Sequence variants of a nanobody designed against RecX

The target is the regulatory protein RecX from a Gemmatimonadales bacterium. The site is a mostly helical surface that mixes charged and polar side chains with small nonpolar ones.

RecX sequence: MGLTLLHVDHPAALPDRASITALEPDPVRPATVHVWVDGRRFCTVPVEALRDAGLTVGSAVDRAAAAELGRAADREAAFRTALRALERRAFSANDLARRLVRKGHPPQAVDHAIERLNAVGLLDDARYAAQFVEVYSARGRGPVRLRADLRRRGVGSDVIDRALAEQFPPGTDLKAQTVALAKKRAAQLGDLSHGVKRRRLLAYLARRGFRGSEVLEAVNEVLMQPASGSDS

Starting nanobody (VHH): QWQLVESGGGLVQAGGSLRLSCTASGFTVSTEGMGWYRQTAGNEREWVAFIFGLGITIYADSVKGRFTISRDNAKNTVYLQMNSLKPEDTAVYYCAAFDSYPFGESWGQGTPVTVSS

This is the structural model for those sequences.
């Protein structure tokens, strides 16, 4: 079923005298149970939710019980969806939260799922940021761009600072990389005036996330022509 | 016991602004997931805006860009700034807080908002 959730917002959809007709353990996660009400699949919850509510096969399910089971089911559905997402790729906590809400999970269920994943170490923003920085710095993104990218993915500023400091320790010289990028770009610009080339090279390096003196030095070095009058 | 008290509702012309306040007692707003919900007559309560314990905010598509949820930890208060209001924003607005340990939820009494055309 494309609906992983029964909306707890509709407890009135149950008849007045609904009862639990079966409790079916999930074949992969035994602590998780499929609840059948009046012969129909109603929700999927942790077994603790049934125990806490005092519910077993034959129990009546009134409006309050249905709402509580629905809330527990919402939390479990958000958690399972998050686990499936993490099997496919890494996420920051905030990026995963936004994805789960976009998929239709209630924000309070998403909040609980994220806390649960953090607690067991399946979400780790420091590891996420470190891997992101390593991969994309190798592809030519500079520190300013990497910071903006991680910020856009919702990683906290102190986590970003630590990841960037590890990849670009204090005193790191980016000049050679910046010159190489500028040379490659300059070769693509063709027959343009010096001022136009300078402006385009500066914009290009800024977009890749490089700034400071190494950008100016790199552009000046790449655009410098041998002096025929021996000005040097 | 957790308690939430909303204020700031009222009558406003379309295109106008209101700021709703939700003052908490019995817990500290800085560490809990909190949200604003709204309900129109004959309909179910719908989520509007949510602020996570770590401060990230999310919004329903119908209010994105117009509404802003924020938190003032010194006043133990969560706000909903509502700009560019439309008649369809007319509802009773509720603040809610959600505790992960133990799992629980608390709701305010609601504050009516009416947006006239």
């Amino acid at each position: 079923m494309g609906l992983t959730l029964l909306h707890v917002d509709h407890p009135a959809a149950l008849p007045d005298r609904a009862s639990i007709t079966a409790l079916e353990p999930d074949p992969v996660r035994p602590a998780t149970v499929h609840v059948w009400v009046d012969g129909r699949r109603f929700c999927t919850v942790p077994v603790e939710a049934l125990r806490d509510a005092g519910l077993t096969v034959g129990s009546a399910v009134d409006r309050a019980a249905a709402a509580e089971l629905g809330r527990a089911a919402d939390r479990e559905a958000a958690f399972r969806t998050a686990l499936r997402a993490l099997e496919r790729r890494a996420f920051s906590a905030n990026d995963l939260a936004r994805r789960l809400v976009r998929k239709g999970h209630p924000p309070q269920a998403v909040d609980h799922a994220i806390e649960r994943l953090n607690a067991v170490g399946l979400l780790d923003d420091a590891r996420y940021a470190a891997q992101f920085v390593e991969v994309y710095s190798a592809r030519g993104r500079g520190p300013v761009r990497l910071r903006a990218d991680l910020r856009r993915r919702g990683v906290g500023s102190d986590v970003i600072d630590r990841a960037l400091a590890e990849q670009f320790p204090p005193g790191t010289d980016l000049k050679a990389q910046t010159v190489a990028l500028a040379k490659k770009r300059a070769a693509q610009l063709g027959d343009l005036s010096h001022g136009v080339k300078r402006r385009r090279l500066l914009a290009y390096l800024a977009r890749r996330g490089f700034r400071g003196s190494e950008v100016l030095e790199a552009v000046n070095e790449v655009l410098m022509q041998p002096a025929s009058g021996s000005d040097s | 016991q957790w308690q939430l008290v909303e204020s700031g509702g009222g009558l406003v012309q379309a295109g106008g602004s209101l700021r709703l306040s939700c003052t908490a007692s019995g817990f500290t707003v800085s560490t809990e997931g909190m949200g604003w919900y709204r309900q129109t007559a004959g309909n179910e309560r719908e989520w509007v805006a949510f602020i996570f314990g770590l401060g990230i905010t999310i919004y329903a598509d119908s209010v994105k860009g117009r509404f802003t949820i924020s938190r003032d930890n010194a006043k133990n208060t969560v706000y909903l700034q509502m700009n560019s209001l439309k008649p369809e924003d007319t509802a009773v607005y509720y603040c809610a807080a959600f505790d992960s340990y133990p799992f629980g939820e608390s709701w305010g009494q609601g504050t009516p908002v009416t947006v006239s055309s």

All structures and all effects of sequence changes come from computational prediction, not measurement. Residues are numbered sequentially along each chain, without an antibody numbering scheme. Each mutant is made from and compared with the template, the best nanobody up to that point.

The first mutant combines I56A, I58L, P102T and E105A and is predicted to bind worse. In the template's CDR2, I56 lies against RecX N94 and R98, and I58 against RecX V101 and P107. In CDR3, E105 forms a salt bridge with RecX R71, while P102 has no stable partner. Reduced packing and the missing charge may both matter, but the mutant cannot be placed reliably.

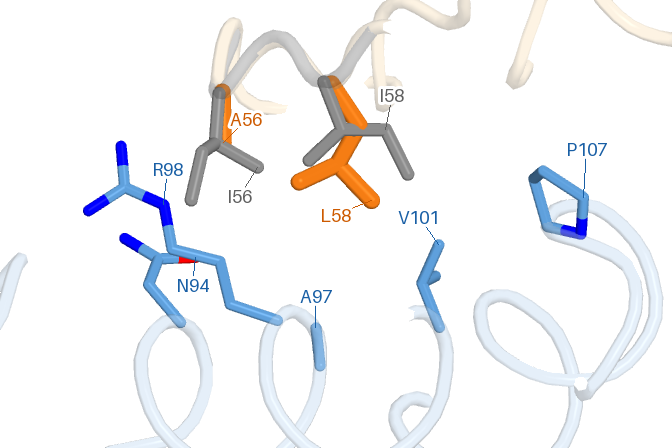
I58L and I56A are overlaid on the template pose near RecX N94, R98, V101 and P107, with old side chains gray, new ones orange and target residues blue. Only one of the repeated predictions is pictured each time, with dashes for its possible hydrogen bonds; the text follows the consensus of the predictions, so the two can differ.

F52Y alone is predicted to weaken binding. Nanobody F52 rests against RecX A97, V110 and D111, a partly nonpolar patch that may have little room for an added hydroxyl. Where the tyrosine would sit is uncertain.

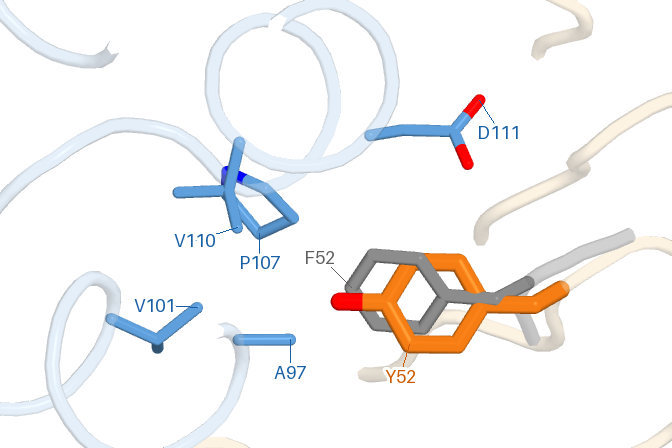
F52Y is overlaid on the template pose near RecX A97, V110 and D111.

With F50L, F52G, I58F and E105Q, the modelled interaction gets weaker. The changes remove the F52 ring and the neighboring F50 ring, which covers RecX P107, Q108 and D111. They also enlarge residue 58 and neutralize the partner of RecX R71. No dependable pose emerges to show which matters most.

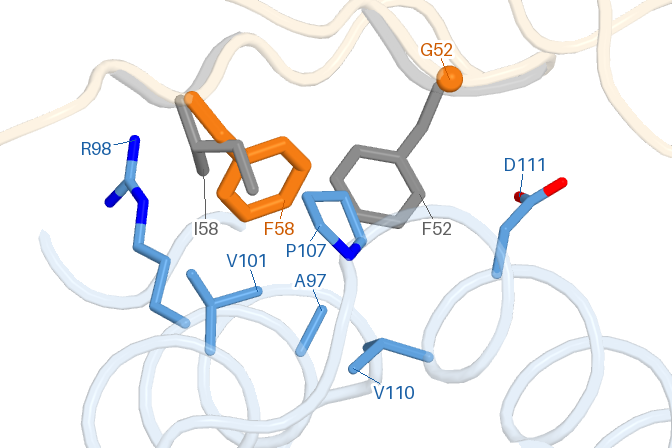
I58F and F52G are overlaid on the template pose near RecX V101, P107 and V110.

Pairing F52N with E105A gives a nanobody expected to be a weaker binder, again with uncertain placement. A small amide probably replaces the ring poorly against RecX A97 and V110, and alanine cannot form the salt bridge to RecX R71.

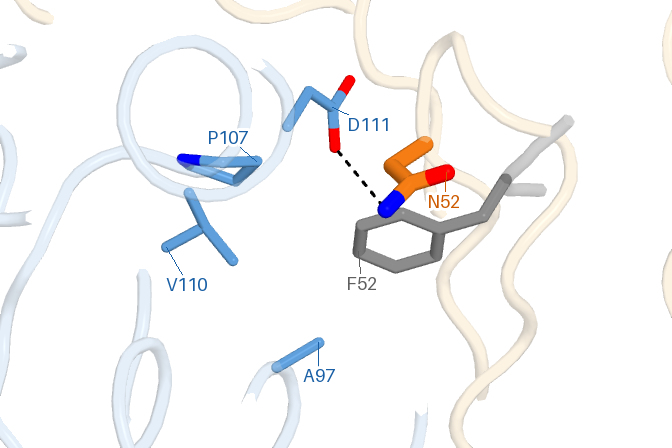
F52N is shown with RecX A97, P107, V110 and D111.

F98S, in CDR3, is predicted to strengthen binding greatly. The phenylalanine leans on RecX Q108, whereas the serine hydrogen-bonds to RecX D111 and makes a backbone hydrogen bond with RecX R75. The nanobody shifts, bringing framework Y37, E44 and R45 against RecX H7 and V8 while giving up some packing by its own I56, F103 and E105. The small polar residue seems to permit a different seating, and this mutant becomes the template.

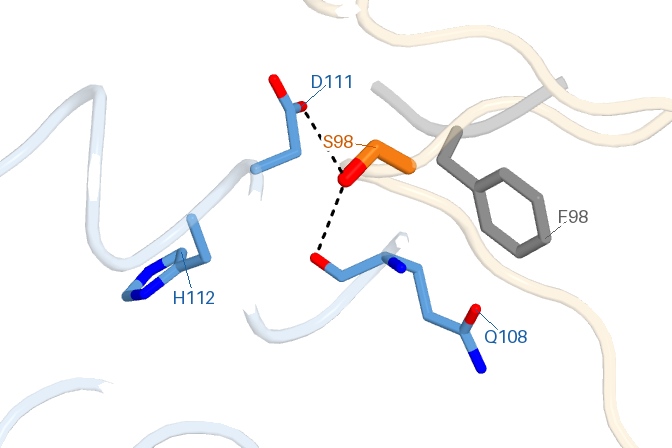
F98S is shown with RecX Q108, D111 and H112.

The mutant carrying T31A, F50L, S98R and F103Y is predicted to bind far worse. In the template, T31 only grazes RecX E115, F50 covers RecX P107, Q108 and D111, and F103 meets RecX A67 and R71. A long arginine may not fit where serine bonds to RecX D111, but with four changes and no reliable pose the cause stays open.

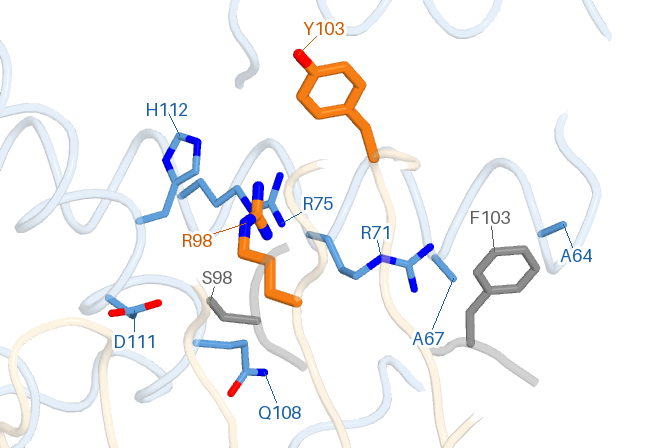
S98R and F103Y are overlaid on the template pose near RecX A67, R71, R75 and D111.

With G53R, I58L, Y59D and S98F, the modelled interaction gets stronger. Nanobody R53 keeps the glycine's backbone hydrogen bond to RecX D111 and adds salt bridges to RecX D111 and E115, two acids a helical turn apart. Residue 58 moves from RecX V101 and P107 to RecX A97, R98 and V101, while residue 59 has no consistent contact before or after.

The restored F98 trades the serine's hydrogen bonds for packing on RecX Q108, and the pose shifts away from RecX H7 and V8. The new charge pairing is a plausible source of the gain, although no change is isolated. All four are carried forward.

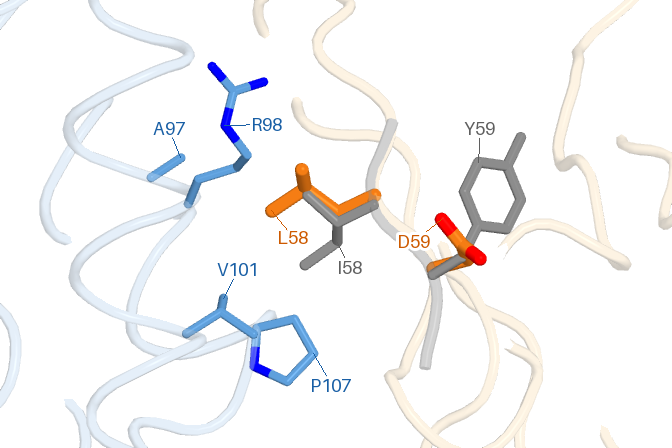
I58L and Y59D are shown with RecX A97, R98, V101 and P107.

Adding G33V and P102T yields what is expected to be a stronger binder. In CDR1, G33 hardly reaches RecX D111, whereas valine packs against both it and RecX P107, perhaps filling a gap. Nanobody T102 only brushes RecX R71. As the pose adjusts, nanobody T57 and D59 gain backbone hydrogen bonds with RecX N94 and R98, respectively, while nanobody Y37 and F50 let go of RecX Q108. Both changes enter the template.

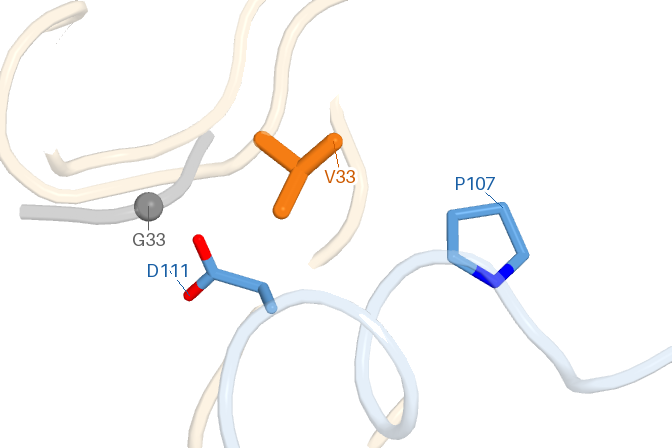
G33V is shown with RecX P107 and D111.

L58S together with T102D is predicted to weaken binding sharply. Nanobody L58 spans RecX N94, A97, R98 and V101, and serine holds none of these contacts. The nanobody adopts a different pose, in which D102 pairs with RecX R41. Loss of a hydrophobic anchor is a likely explanation, though the new charge may contribute.

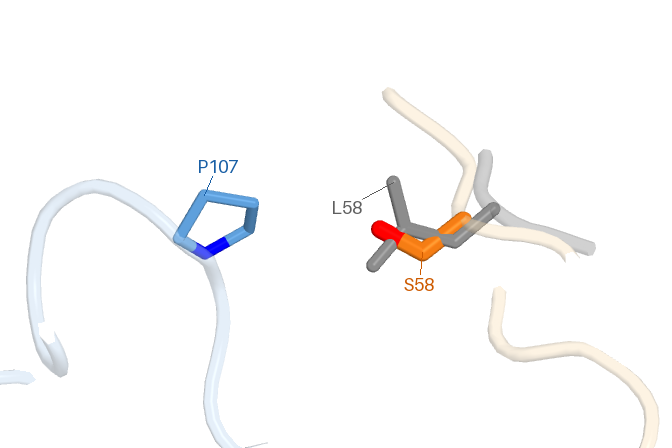
L58S is shown near RecX P107, with the template overlaid on the new pose.

When L54D, D59Y, F103G and G104A are combined, the modelled interaction gets much weaker. Nanobody L54 packs against RecX E115 and N118, whereas the aspartate lies near RecX D111, where repulsion is likely. Residue 59 loses its salt bridge and backbone bond to RecX R98. In CDR3, the F103 ring no longer covers RecX R71, Q108, A109 and H112, and residue 104 loses its backbone bond to RecX Q108.

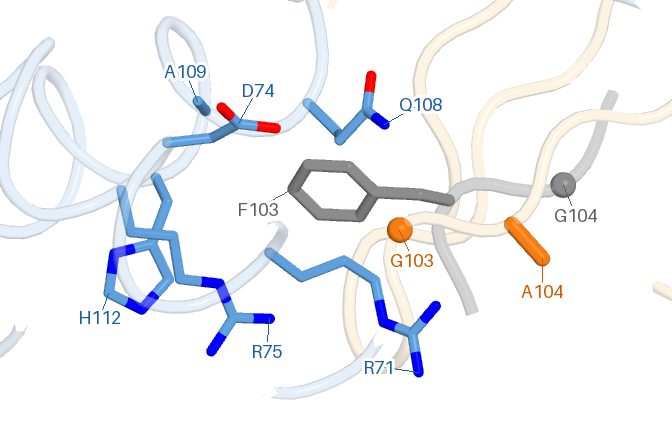
F103G and G104A are shown with RecX R71, Q108, A109 and H112.

The combination of L54N, L58D, F103L and G104A is expected to be a far weaker binder, and its position on RecX is unresolved. Two packing leucines become polar, including the one against RecX A97 and V101, where a charge would be costly to bury. The smaller residue 103 and the added methyl at 104 may also disturb the fit around RecX Q108.

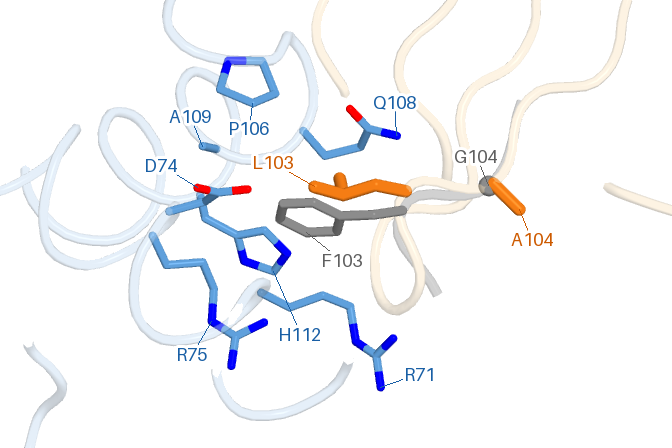
F103L and G104A are overlaid on the template pose near RecX R71, Q108 and H112.

F103G by itself is predicted to bind worse. Glycine keeps the backbone hydrogen bond to RecX Q108 but loses the packing against RecX R71, Q108, A109 and H112. The backbone bonds from nanobody S100 to RecX H112 and from G104 to RecX Q108 also disappear, suggesting that the ring both covers the target and steadies CDR3.

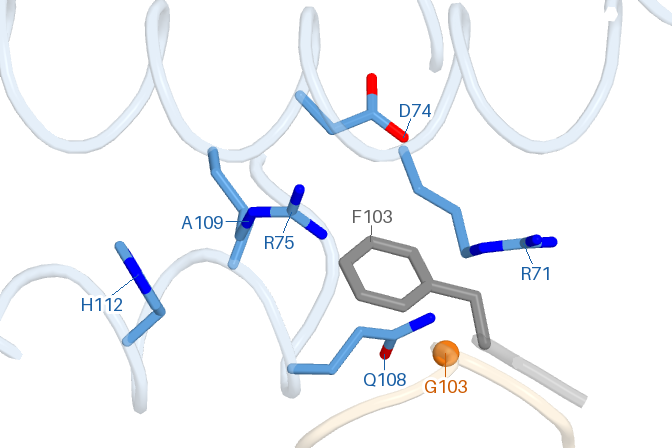
F103G is shown with RecX R71, Q108, A109 and H112.

Together, F52L, L54T, I56A and F103G are predicted to weaken binding severely. Besides removing the CDR3 ring, they shrink three CDR2 side chains that lie against RecX V110 and D111, E115 and N118, and A93 and N94, respectively. No trustworthy pose results, but the larger drop than with F103G alone suggests that this CDR2 packing matters collectively.

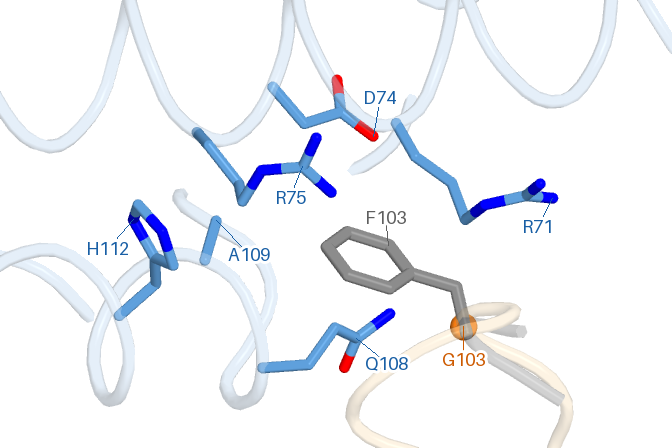
F103G is shown with RecX R71, R75, Q108 and H112.

With the single change F98Y, the modelled interaction gets weaker. Either ring packs against RecX P107 and Q108, but nanobody G104 loses its backbone bond to RecX Q108. The hydroxyl may nudge the loop, though the ring's own contacts do not explain the result.

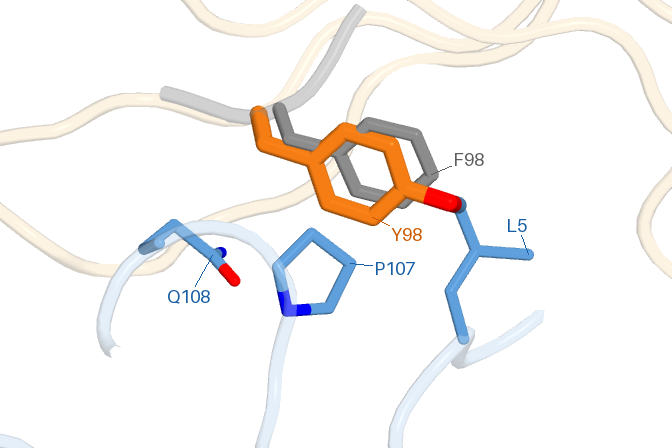
F98Y is shown with RecX L5, P107 and Q108.

R53K and D59Q leave predicted binding about the same. Lysine keeps both salt bridges to RecX D111 and E115, so either positive side chain seems to serve. Glutamine retains the backbone bond to RecX R98 without the salt bridge, and nanobody D61 pairs with that arginine instead, possibly compensating. The template is unchanged.

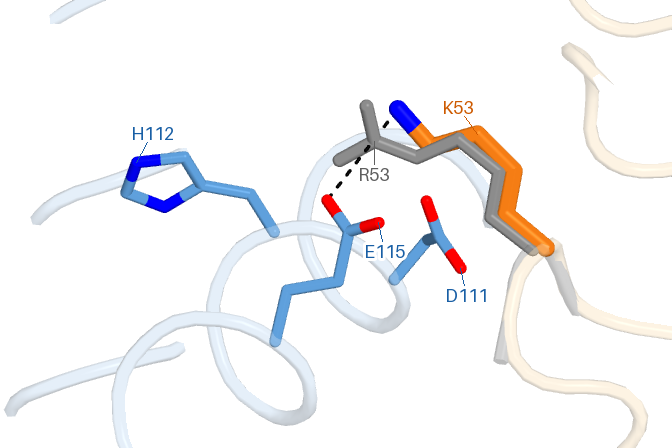
R53K is shown with RecX D111, H112 and E115.

A mutant with F50T, F98L, T102S and F103M is predicted to bind much worse. Residue 50 loses its hold on RecX V101 and P107, L98 reaches only RecX Q108, and M103 gains RecX P106 but leaves RecX A109 and H112. Residue 102 stays marginal. The pose shifts and nanobody D59 separates from RecX R98, plausibly because three supporting rings are removed at once.

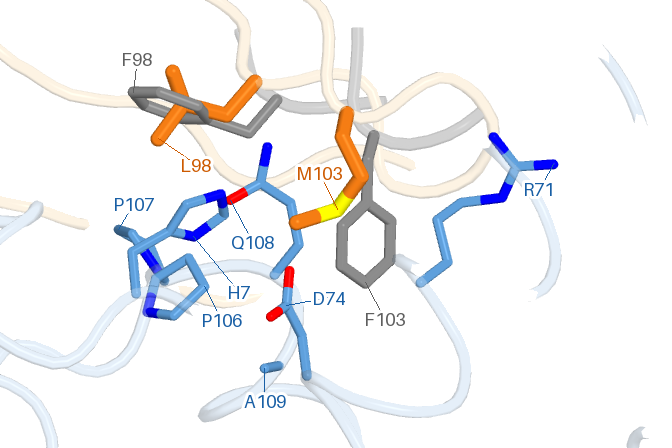
F103M and F98L are shown with RecX R71, P106, P107 and Q108.

The best design overall is the template established by G33V and P102T. It differs from the start by G33V, G53R, I58L, Y59D and P102T, has a confidently modelled interface, and is predicted to bind far better.

Final nanobody: QWQLVESGGGLVQAGGSLRLSCTASGFTVSTEVMGWYRQTAGNEREWVAFIFRLGITLDADSVKGRFTISRDNAKNTVYLQMNSLKPEDTAVYYCAAFDSYTFGESWGQGTPVTVSS

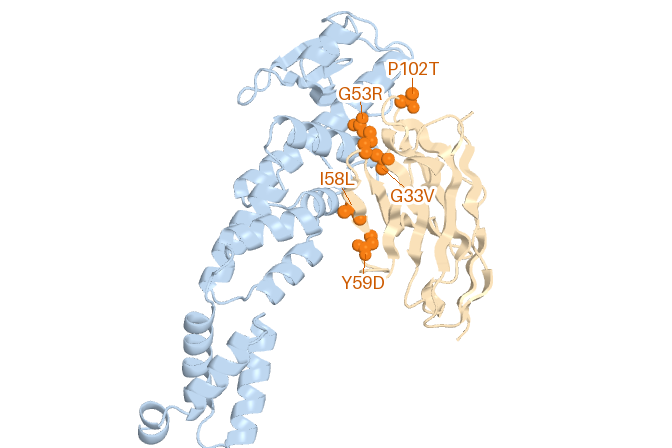
The final complex shows RecX in pale blue and the nanobody in pale orange, with side chains that differ from the start as orange spheres.

Against this site, the predictions favor a hydrophobic center bordered by complementary charge. Nanobody V33, F50, F52 and F98 cover the patch formed by RecX V101, P107, Q108, V110 and D111, and a large ring at 103 lies across RecX R71, Q108, A109 and H112. Aliphatic residues at nanobody positions 54, 56 and 58 extend the packing, although their support comes from combined changes. Arginine or lysine at 53 suits RecX D111 and E115. Backbone hydrogen bonds at nanobody positions 57, 59, 100 and 104 complete the interface, and the charge at 59 appears dispensable.

The predictions disfavor tyrosine at nanobody positions 52 and 98, removal of the ring at 103, and shrinking several packing residues together. Combinations that place polar or acidic residues at 54 or 58 also fare poorly. Position 98 may allow two solutions, since serine is strongly favored in the starting sequence with a shifted pose, while the best design uses phenylalanine.